Q: The target is a carrier domain-containing protein from Actinomycetes.

Target sequence: MTTTEQTEAIRTQVRAYLTEELATPVADDLNIFGAGLANSLFTIQLVTYVERAFGVQVGTDELDEVHFCSVDAITAFVAAKPARSVA

Starting binder sequence: SLREIAISVAFAYLREVKKVEDNAPPGERRRGLIEVAESFKALARKLGLPDQEEFYDARAKSLRAQ

Structure prediction before any mutation:
């Protein structure tokens, strides 16, 4: 699977998650915090989801709205992390 | 706004949790996490964030029950 295909797989999964949890379709560049769709408790859930679903660690300095505010932001953040094997 | 403050507090909580998880000596992680939860409960109460206050209270209680 190419890097572009890997990134699009991440984007599709994140879009599906946010659509389901927020009960509305979200444009990939929509800021879910600025739009009032995501509240503070969802923020905690979202960070936990990203770590578990993609097998990545979110460092202290990365716990910032900029990395979690949209499908595109989350996708870029995950794609920039070192790859993890499924095993 | 209060909404922006609430989101900022949630990220601050996650940062403090991460610091405990990364830095606590063996055997001290749970107590460190309880202290973080209690501190953020007090902060949420002071700032008028009742949903977060309740979340941190439940988290501290859950950690004590482990």
């Amino acid at each position: 699977m190419t890097t572009t295909e890997q990134t699009e797989a991440i984007r599709t999964q994140v879009r599906a998650y946010l659509t389901e949890e927020l009960a509305t379709p979200v444009a990939d560049d929509l800021n879910i915090f600025g739009a009032g769709l995501a509240n503070s408790l969802f923020t905690i859930q979202l960070v936990t989801y990203v770590e578990r679903a993609f097998g990545v660690q979110v460092g202290t300095d990365e716990l910032d709205e900029v990395h979690f505010c949209s499908v595109d932001a989350i996708t870029a953040f995950v794609a920039a992390k070192p790859a993890r094997s499924v095993a | 706004s209060l909404r922006e403050i609430a989101i900022s507090v949630a990220f601050a909580y996650l940062r403090e949790v991460k610091k405990v998880e990364d830095n606590a000596p063996p055997g001290e992680r749970r107590r460190g996490l309880i202290e973080v939860a209690e501190s953020f409960k007090a902060l949420a109460r002071k700032l008028g964030l009742p949903d977060q206050e309740e979340f941190y209270d439940a988290r501290a209680k859950s950690l004590r029950a482990q």

A: All structures and changes in binding described here are computed predictions, not laboratory measurements.

Q: What does L14Y, in the binder's first helix, do?

A: It underperforms the starting design, our incumbent, by a wide margin in silico. L14 nestles against the target's I44, V47 and L63, while the tyrosine variant has no reliable placement. A larger, partly polar ring probably fits this hydrophobic patch poorly.

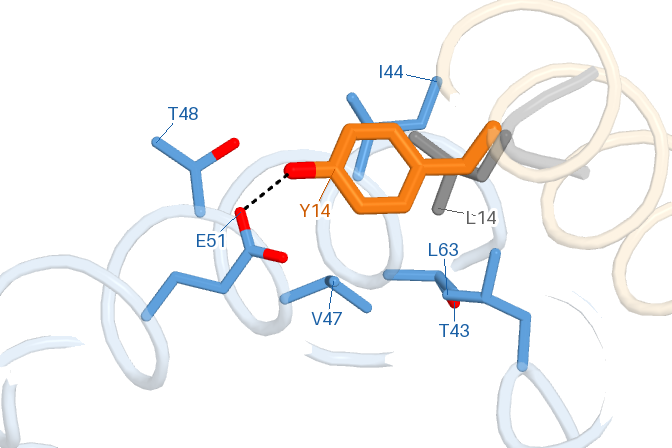
L14Y near target I44, V47 and L63, with the old side chain gray, the new one orange and target residues blue. These views use one predicted model apiece and draw its polar contacts as dashes; a bond that most other predictions lack is treated as absent in the text.

Q: And A6I+Y13I, in the same helix?

A: The calculation strongly disfavors the pair. In the incumbent, A6 grazes target S40 and Y13 rests on target I44, but the variant cannot be positioned with confidence. Added bulk at 6 or the lost ring at 13 could be responsible.

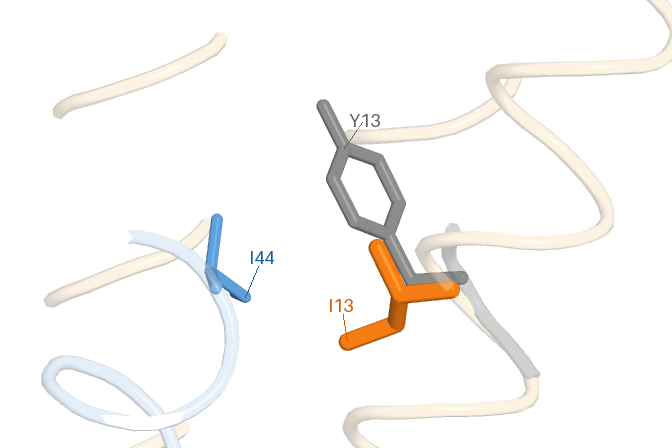
Y13I beside target I44.

Q: How does K18P fare?

A: It underperforms badly in silico. K18 lies against target T60, and with proline no dependable complex emerges. Proline lacks a backbone hydrogen-bond donor, so it may distort the first helix.

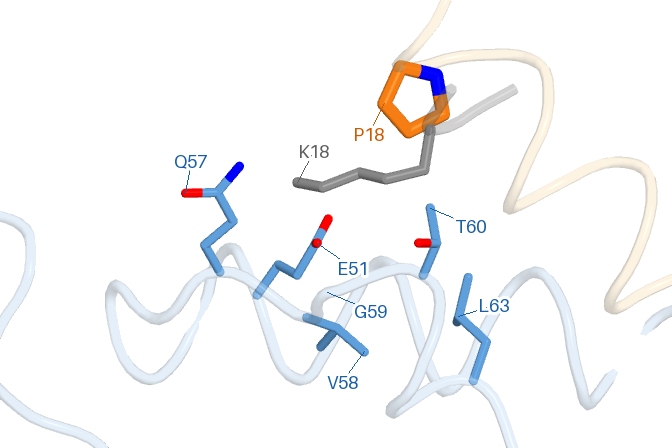
K18P near target E51, V58, T60 and L63.

Q: What about K18S+Q52S, which also involves the third helix?

A: The calculation rates it about level with the incumbent, which stays. S18 still touches target T60 and adds a hydrogen bond to it, while S52 gives up glutamine's hydrogen bond to target S40. Binder I7 also picks up target N39. Either both long side chains are dispensable, or gains and losses cancel.

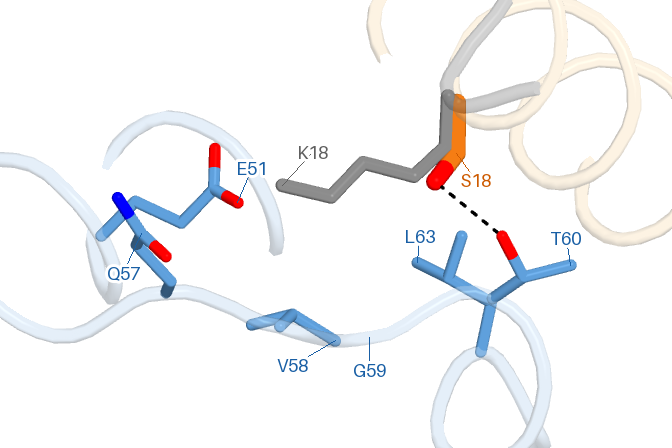
K18S near target E51, V58, T60 and L63.

Q: What comes of R3A+F11L?

A: This variant is heavily disfavored by the calculation. R3 touches target G36 and hydrogen-bonds to the A38 backbone, whereas alanine makes no lasting contact. Leucine keeps F11's contacts with target T43, L63 and D64 but loses F33, E65 and F68. Both replacements shrink the interface, so neither can be blamed alone.

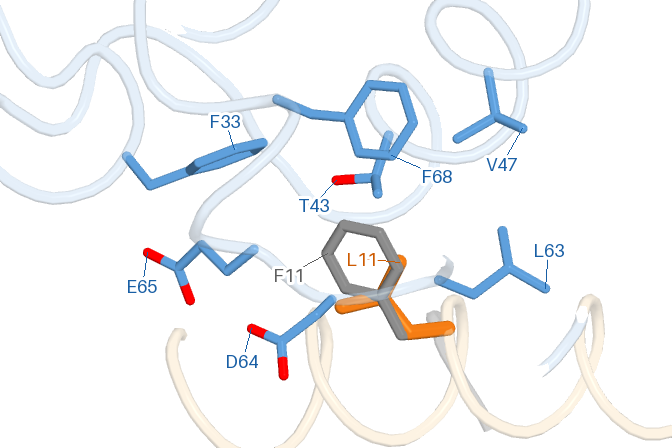
F11L among target F33, T43, L63, D64, E65 and F68.

Q: And F11Q+K18F?

A: It falls far short of the incumbent in silico, and its placement is uncertain. Polar glutamine seems a poor substitute for a ring lying among target F33, L63 and F68, though phenylalanine at 18, where lysine meets target T60, may contribute.

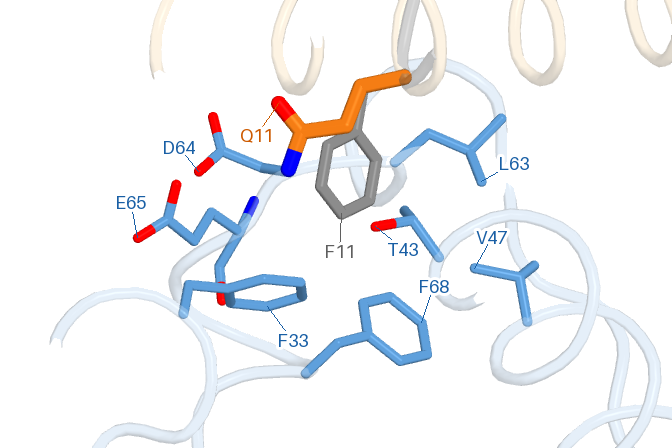
F11Q laid onto the earlier design's pose, near target F33, T43, L63 and F68.

Q: What happens with L14K+F55L?

A: The variant greatly underperforms in silico. The binder adopts a different pose, in which K14 forms a salt bridge with target D64, away from leucine's hydrophobic patch. L55 only brushes target T60, whereas F55 covers target L41 and I44. A new salt bridge apparently cannot make up for the lost nonpolar packing.

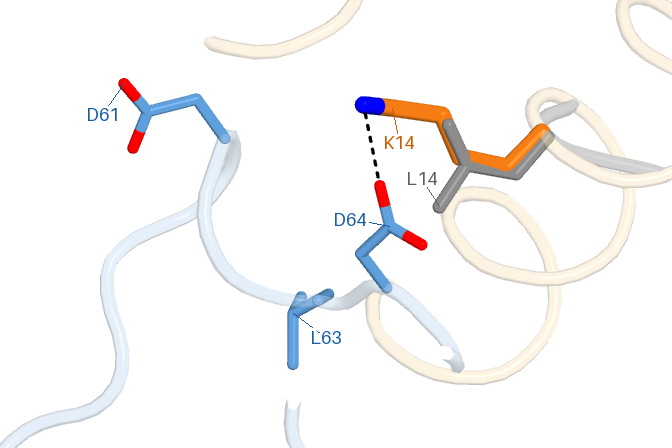
L14K near target D61, L63 and D64, with the old binder laid onto the new pose.

Q: How about A10T+F11L?

A: The calculation disfavors it sharply and finds no trustworthy arrangement. A10 sits against target S40, T43 and I44, where branched threonine may be crowded. F11L again removes the aromatic ring, but it has a partner replacement here too, so its share is unclear.

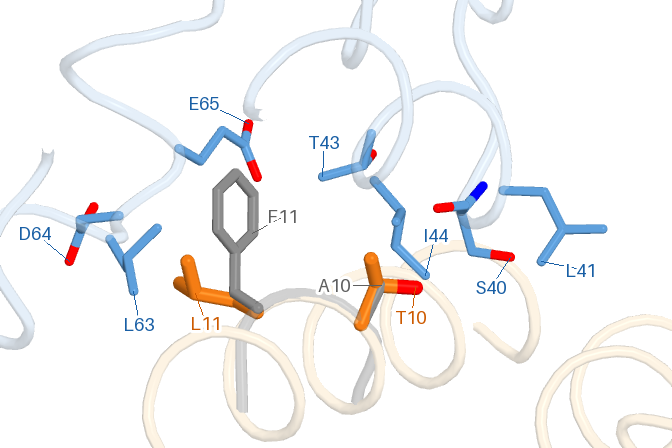
A10T+F11L laid onto the earlier design's pose, near target S40, T43, I44 and L63.

Q: What does I7K do by itself?

A: It underperforms by a large margin in silico. Lysine keeps isoleucine's contact with target F33 and adds a salt bridge to target E65, so the contacts don't explain the drop. Perhaps this site prefers a branched nonpolar side chain to a flexible, charged one.

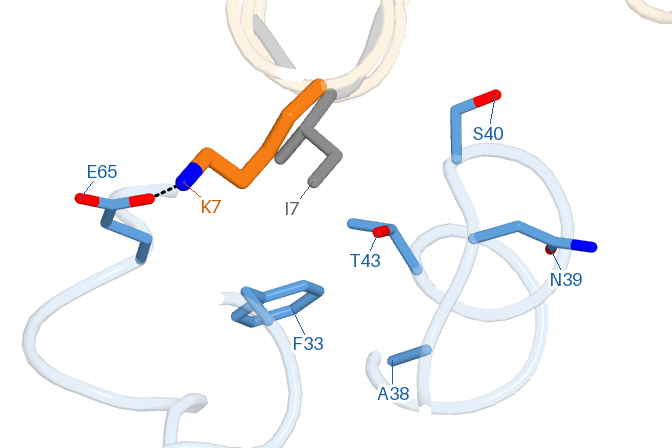
I7K near target F33, N39 and E65.

Q: And R15K?

A: It roughly ties in silico, leaving the incumbent in place. Lysine lies on target T60 and L63 as arginine does, but without the hydrogen bond to the L63 backbone, and binder K19 slips off T60. That bond seems expendable when a long, positive side chain remains.

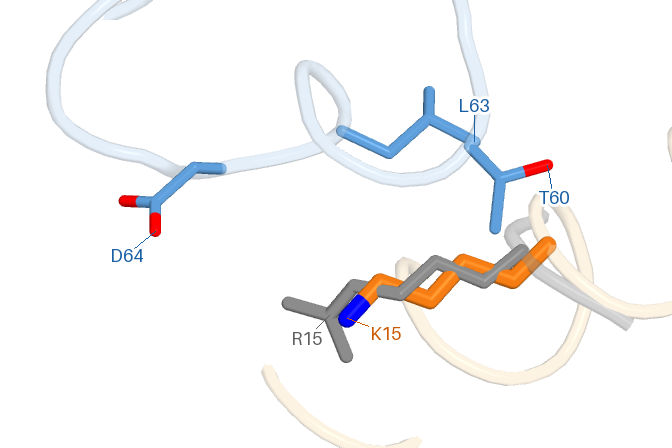
R15K beside target T60, L63 and D64.

Q: What is the result of R15D+D51V?

A: The pair is strongly disfavored by the calculation. D15 hardly reaches target T60 and L63 and lacks arginine's backbone hydrogen bond. Binder residue 51 only skims target L41, whether aspartate or valine, which makes position 15 the likelier cause.

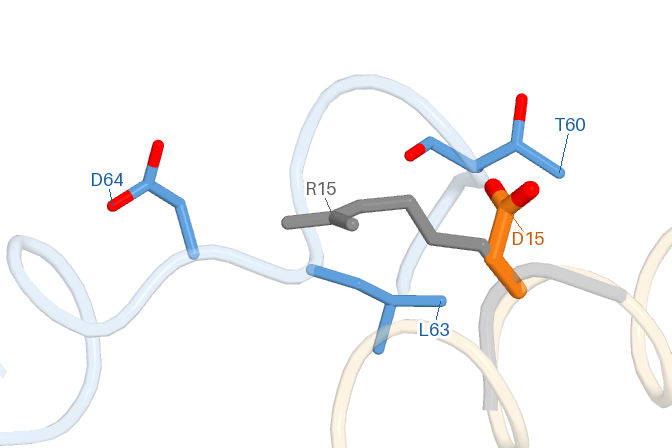
R15D in the paired variant, beside target T60, L63 and D64.

Q: How does R3Y+Y56H compare?

A: The calculation sees little difference, so neither replacement is kept. Y3 preserves arginine's contacts with target G36 and A38, and adds packing and a backbone hydrogen bond at F33. H56 loses tyrosine's faint touch on target I44, and binder A10 also loses I44. Position 3 apparently need not be charged.

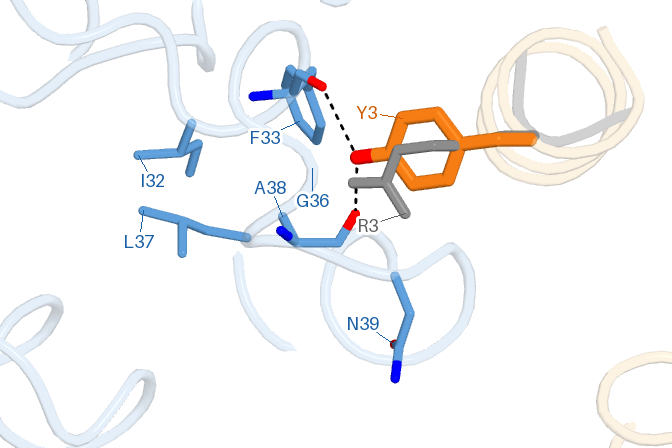
R3Y near target F33, G36 and A38.

Q: And D22Y, further along the first helix?

A: It performs about the same in silico and is not carried forward. Aspartate scarcely meets target T60, while tyrosine hydrogen-bonds to target Q57. A bond at this outer edge may be worth little because water competes for it.

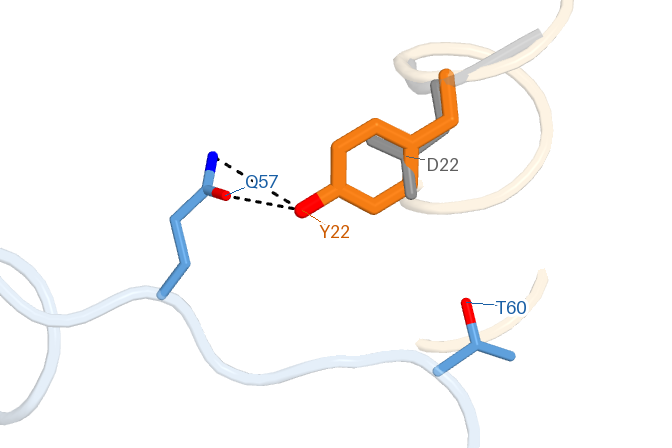
D22Y near target Q57 and T60.

Q: What about R15D alone?

A: It underperforms severely in silico, with no well-defined complex, so D51V is not needed for a large loss. Since lysine is tolerated, position 15 probably needs length, positive charge or both. Aspartate is too short to cover target T60 and L63 well, and may be repelled by target D64.

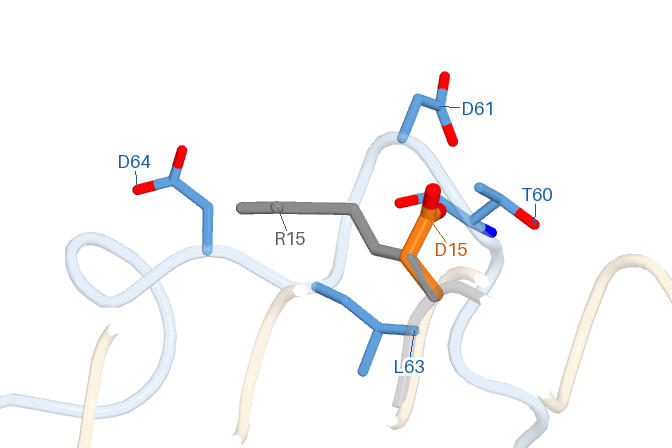
R15D laid onto the earlier design's pose, near target T60, D61, L63 and D64.

Q: What does K18R+F55Y give?

A: It outperforms the starting design in silico and becomes the incumbent. R18 keeps lysine's contact with target T60, extends to L63, forms a salt bridge with E51 and hydrogen-bonds to the V58 backbone. Y55 covers target L41 and I44 as phenylalanine does, while binder R3 loses target G36. Arginine's broad, charged tip plausibly drives the gain, but the two replacements are not separated.

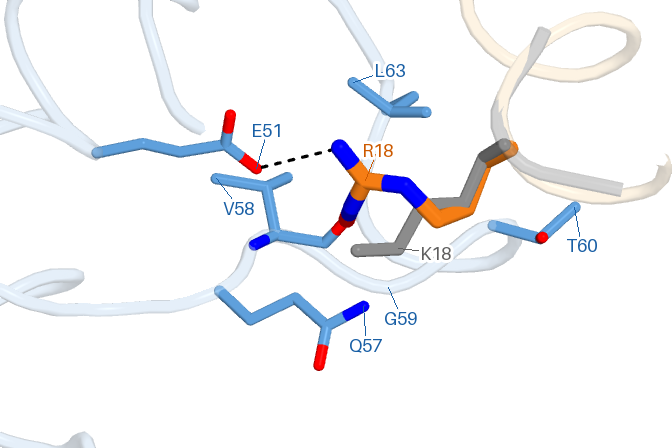
K18R near target E51, V58, T60 and L63.

Q: And A6G+Q52L on that background?

A: The calculation favors it, and both replacements join the incumbent. G6, like alanine, only grazes target S40, and L52 rests on S40 without glutamine's hydrogen bond. Elsewhere, binder R3, I7 and D51 gain contact with target G36, N39 and L41, respectively. The binder may settle more snugly, though which replacement helps is unresolved.

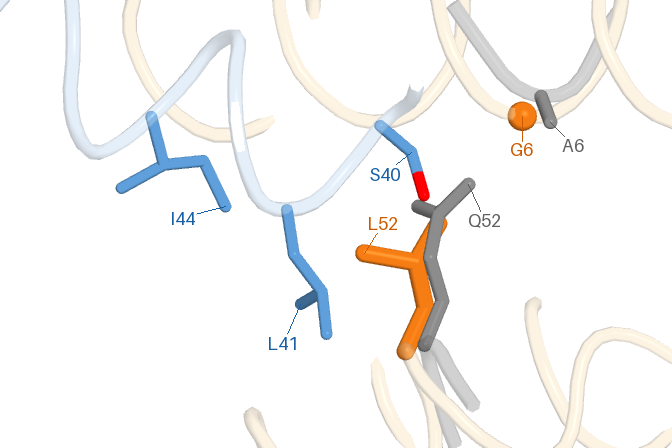
A6G+Q52L near target S40, L41 and I44.

Q: What does F11W do?

A: It outperforms the incumbent in silico and takes its place. Tryptophan keeps target T43, L63, D64, E65 and F68, and trades F33 for V47. Binder R3 gains a hydrogen bond to the target's A38 backbone and Y13 packs against target I44, while D51 lets go of target L41. The larger ring probably fills this site better, consistent with the poor showing of variants carrying leucine or glutamine here.

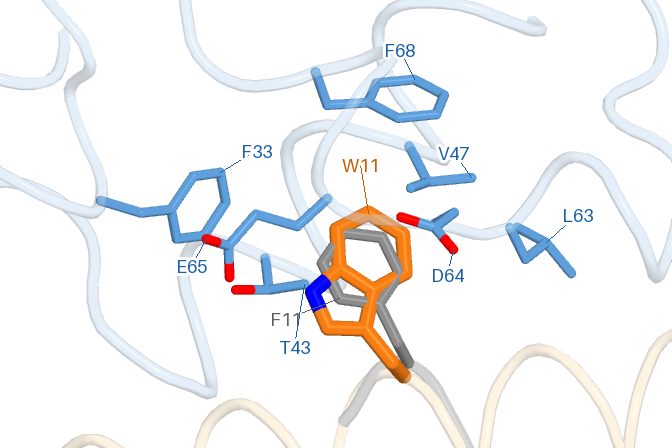
F11W among target F33, T43, V47, L63 and F68.

Q: And I7V+L52R?

A: This variant is disfavored by the calculation, so the incumbent stands. V7 keeps isoleucine's contacts with target F33 and N39, and R52 adds a hydrogen bond to target S40. Binder R3 loses its bond to the target's A38 backbone but touches N39, and W11 reaches target F33. These mixed changes don't clearly explain the decline.

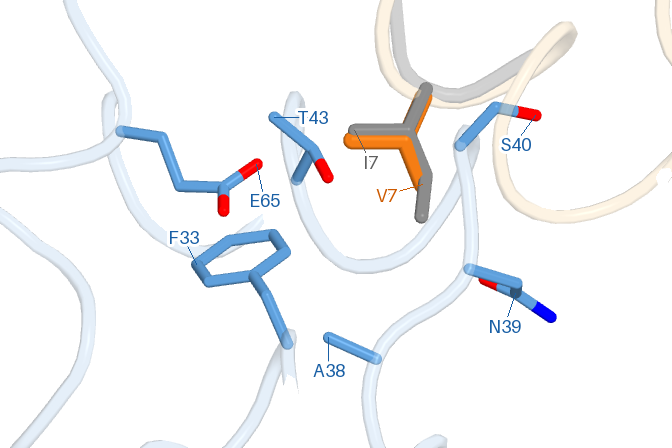
I7V near target F33, N39 and S40.

Q: Which design comes out best overall?

A: The one carrying A6G+F11W+K18R+Q52L+F55Y. It far outperforms the starting design in silico, and its interface is predicted with confidence.

Final binder sequence: SLREIGISVAWAYLREVRKVEDNAPPGERRRGLIEVAESFKALARKLGLPDLEEYYDARAKSLRAQ

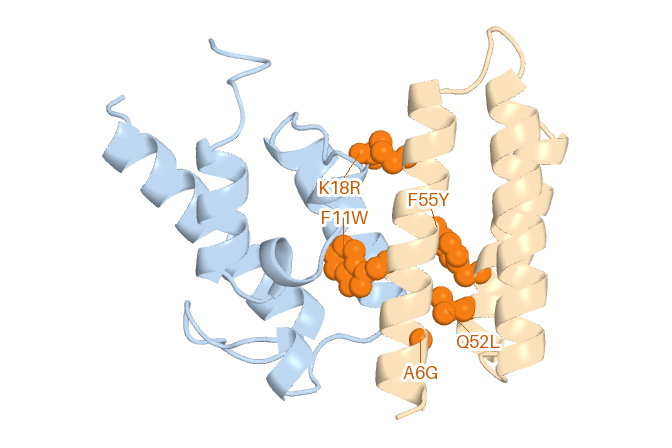
The whole final complex, with the target pale blue, the binder pale orange and the side chains that differ from the start as orange spheres.

Q: What does this target want from a binder?

A: The predictions favor a helix with a nonpolar center laid across target T43, I44, V47, L63 and F68. On the binder, that means a large aromatic at 11, preferably tryptophan, with leucine at 14 and isoleucine at 7 beside target F33. The best design also keeps small residues at 6 and 10 and tyrosines at 13 and 55 against target I44, with leucine at 52 on target S40, though these positions only change in pairs.

Around that center, the predictions favor arginine or lysine at 15, over target T60 and L63, and arginine at 18, reaching target E51 and the V58 backbone. Binder position 3 appears to suit a side chain large enough to hydrogen-bond to the target backbone at A38, whether arginine or tyrosine.

They argue against tyrosine at 14, lysine at 7, aspartate at 15 and proline at 18, and, less directly, against lysine at 14 or giving up the ring at 11. An extra hydrogen bond or salt bridge does not by itself improve predicted binding, particularly when it costs nonpolar packing.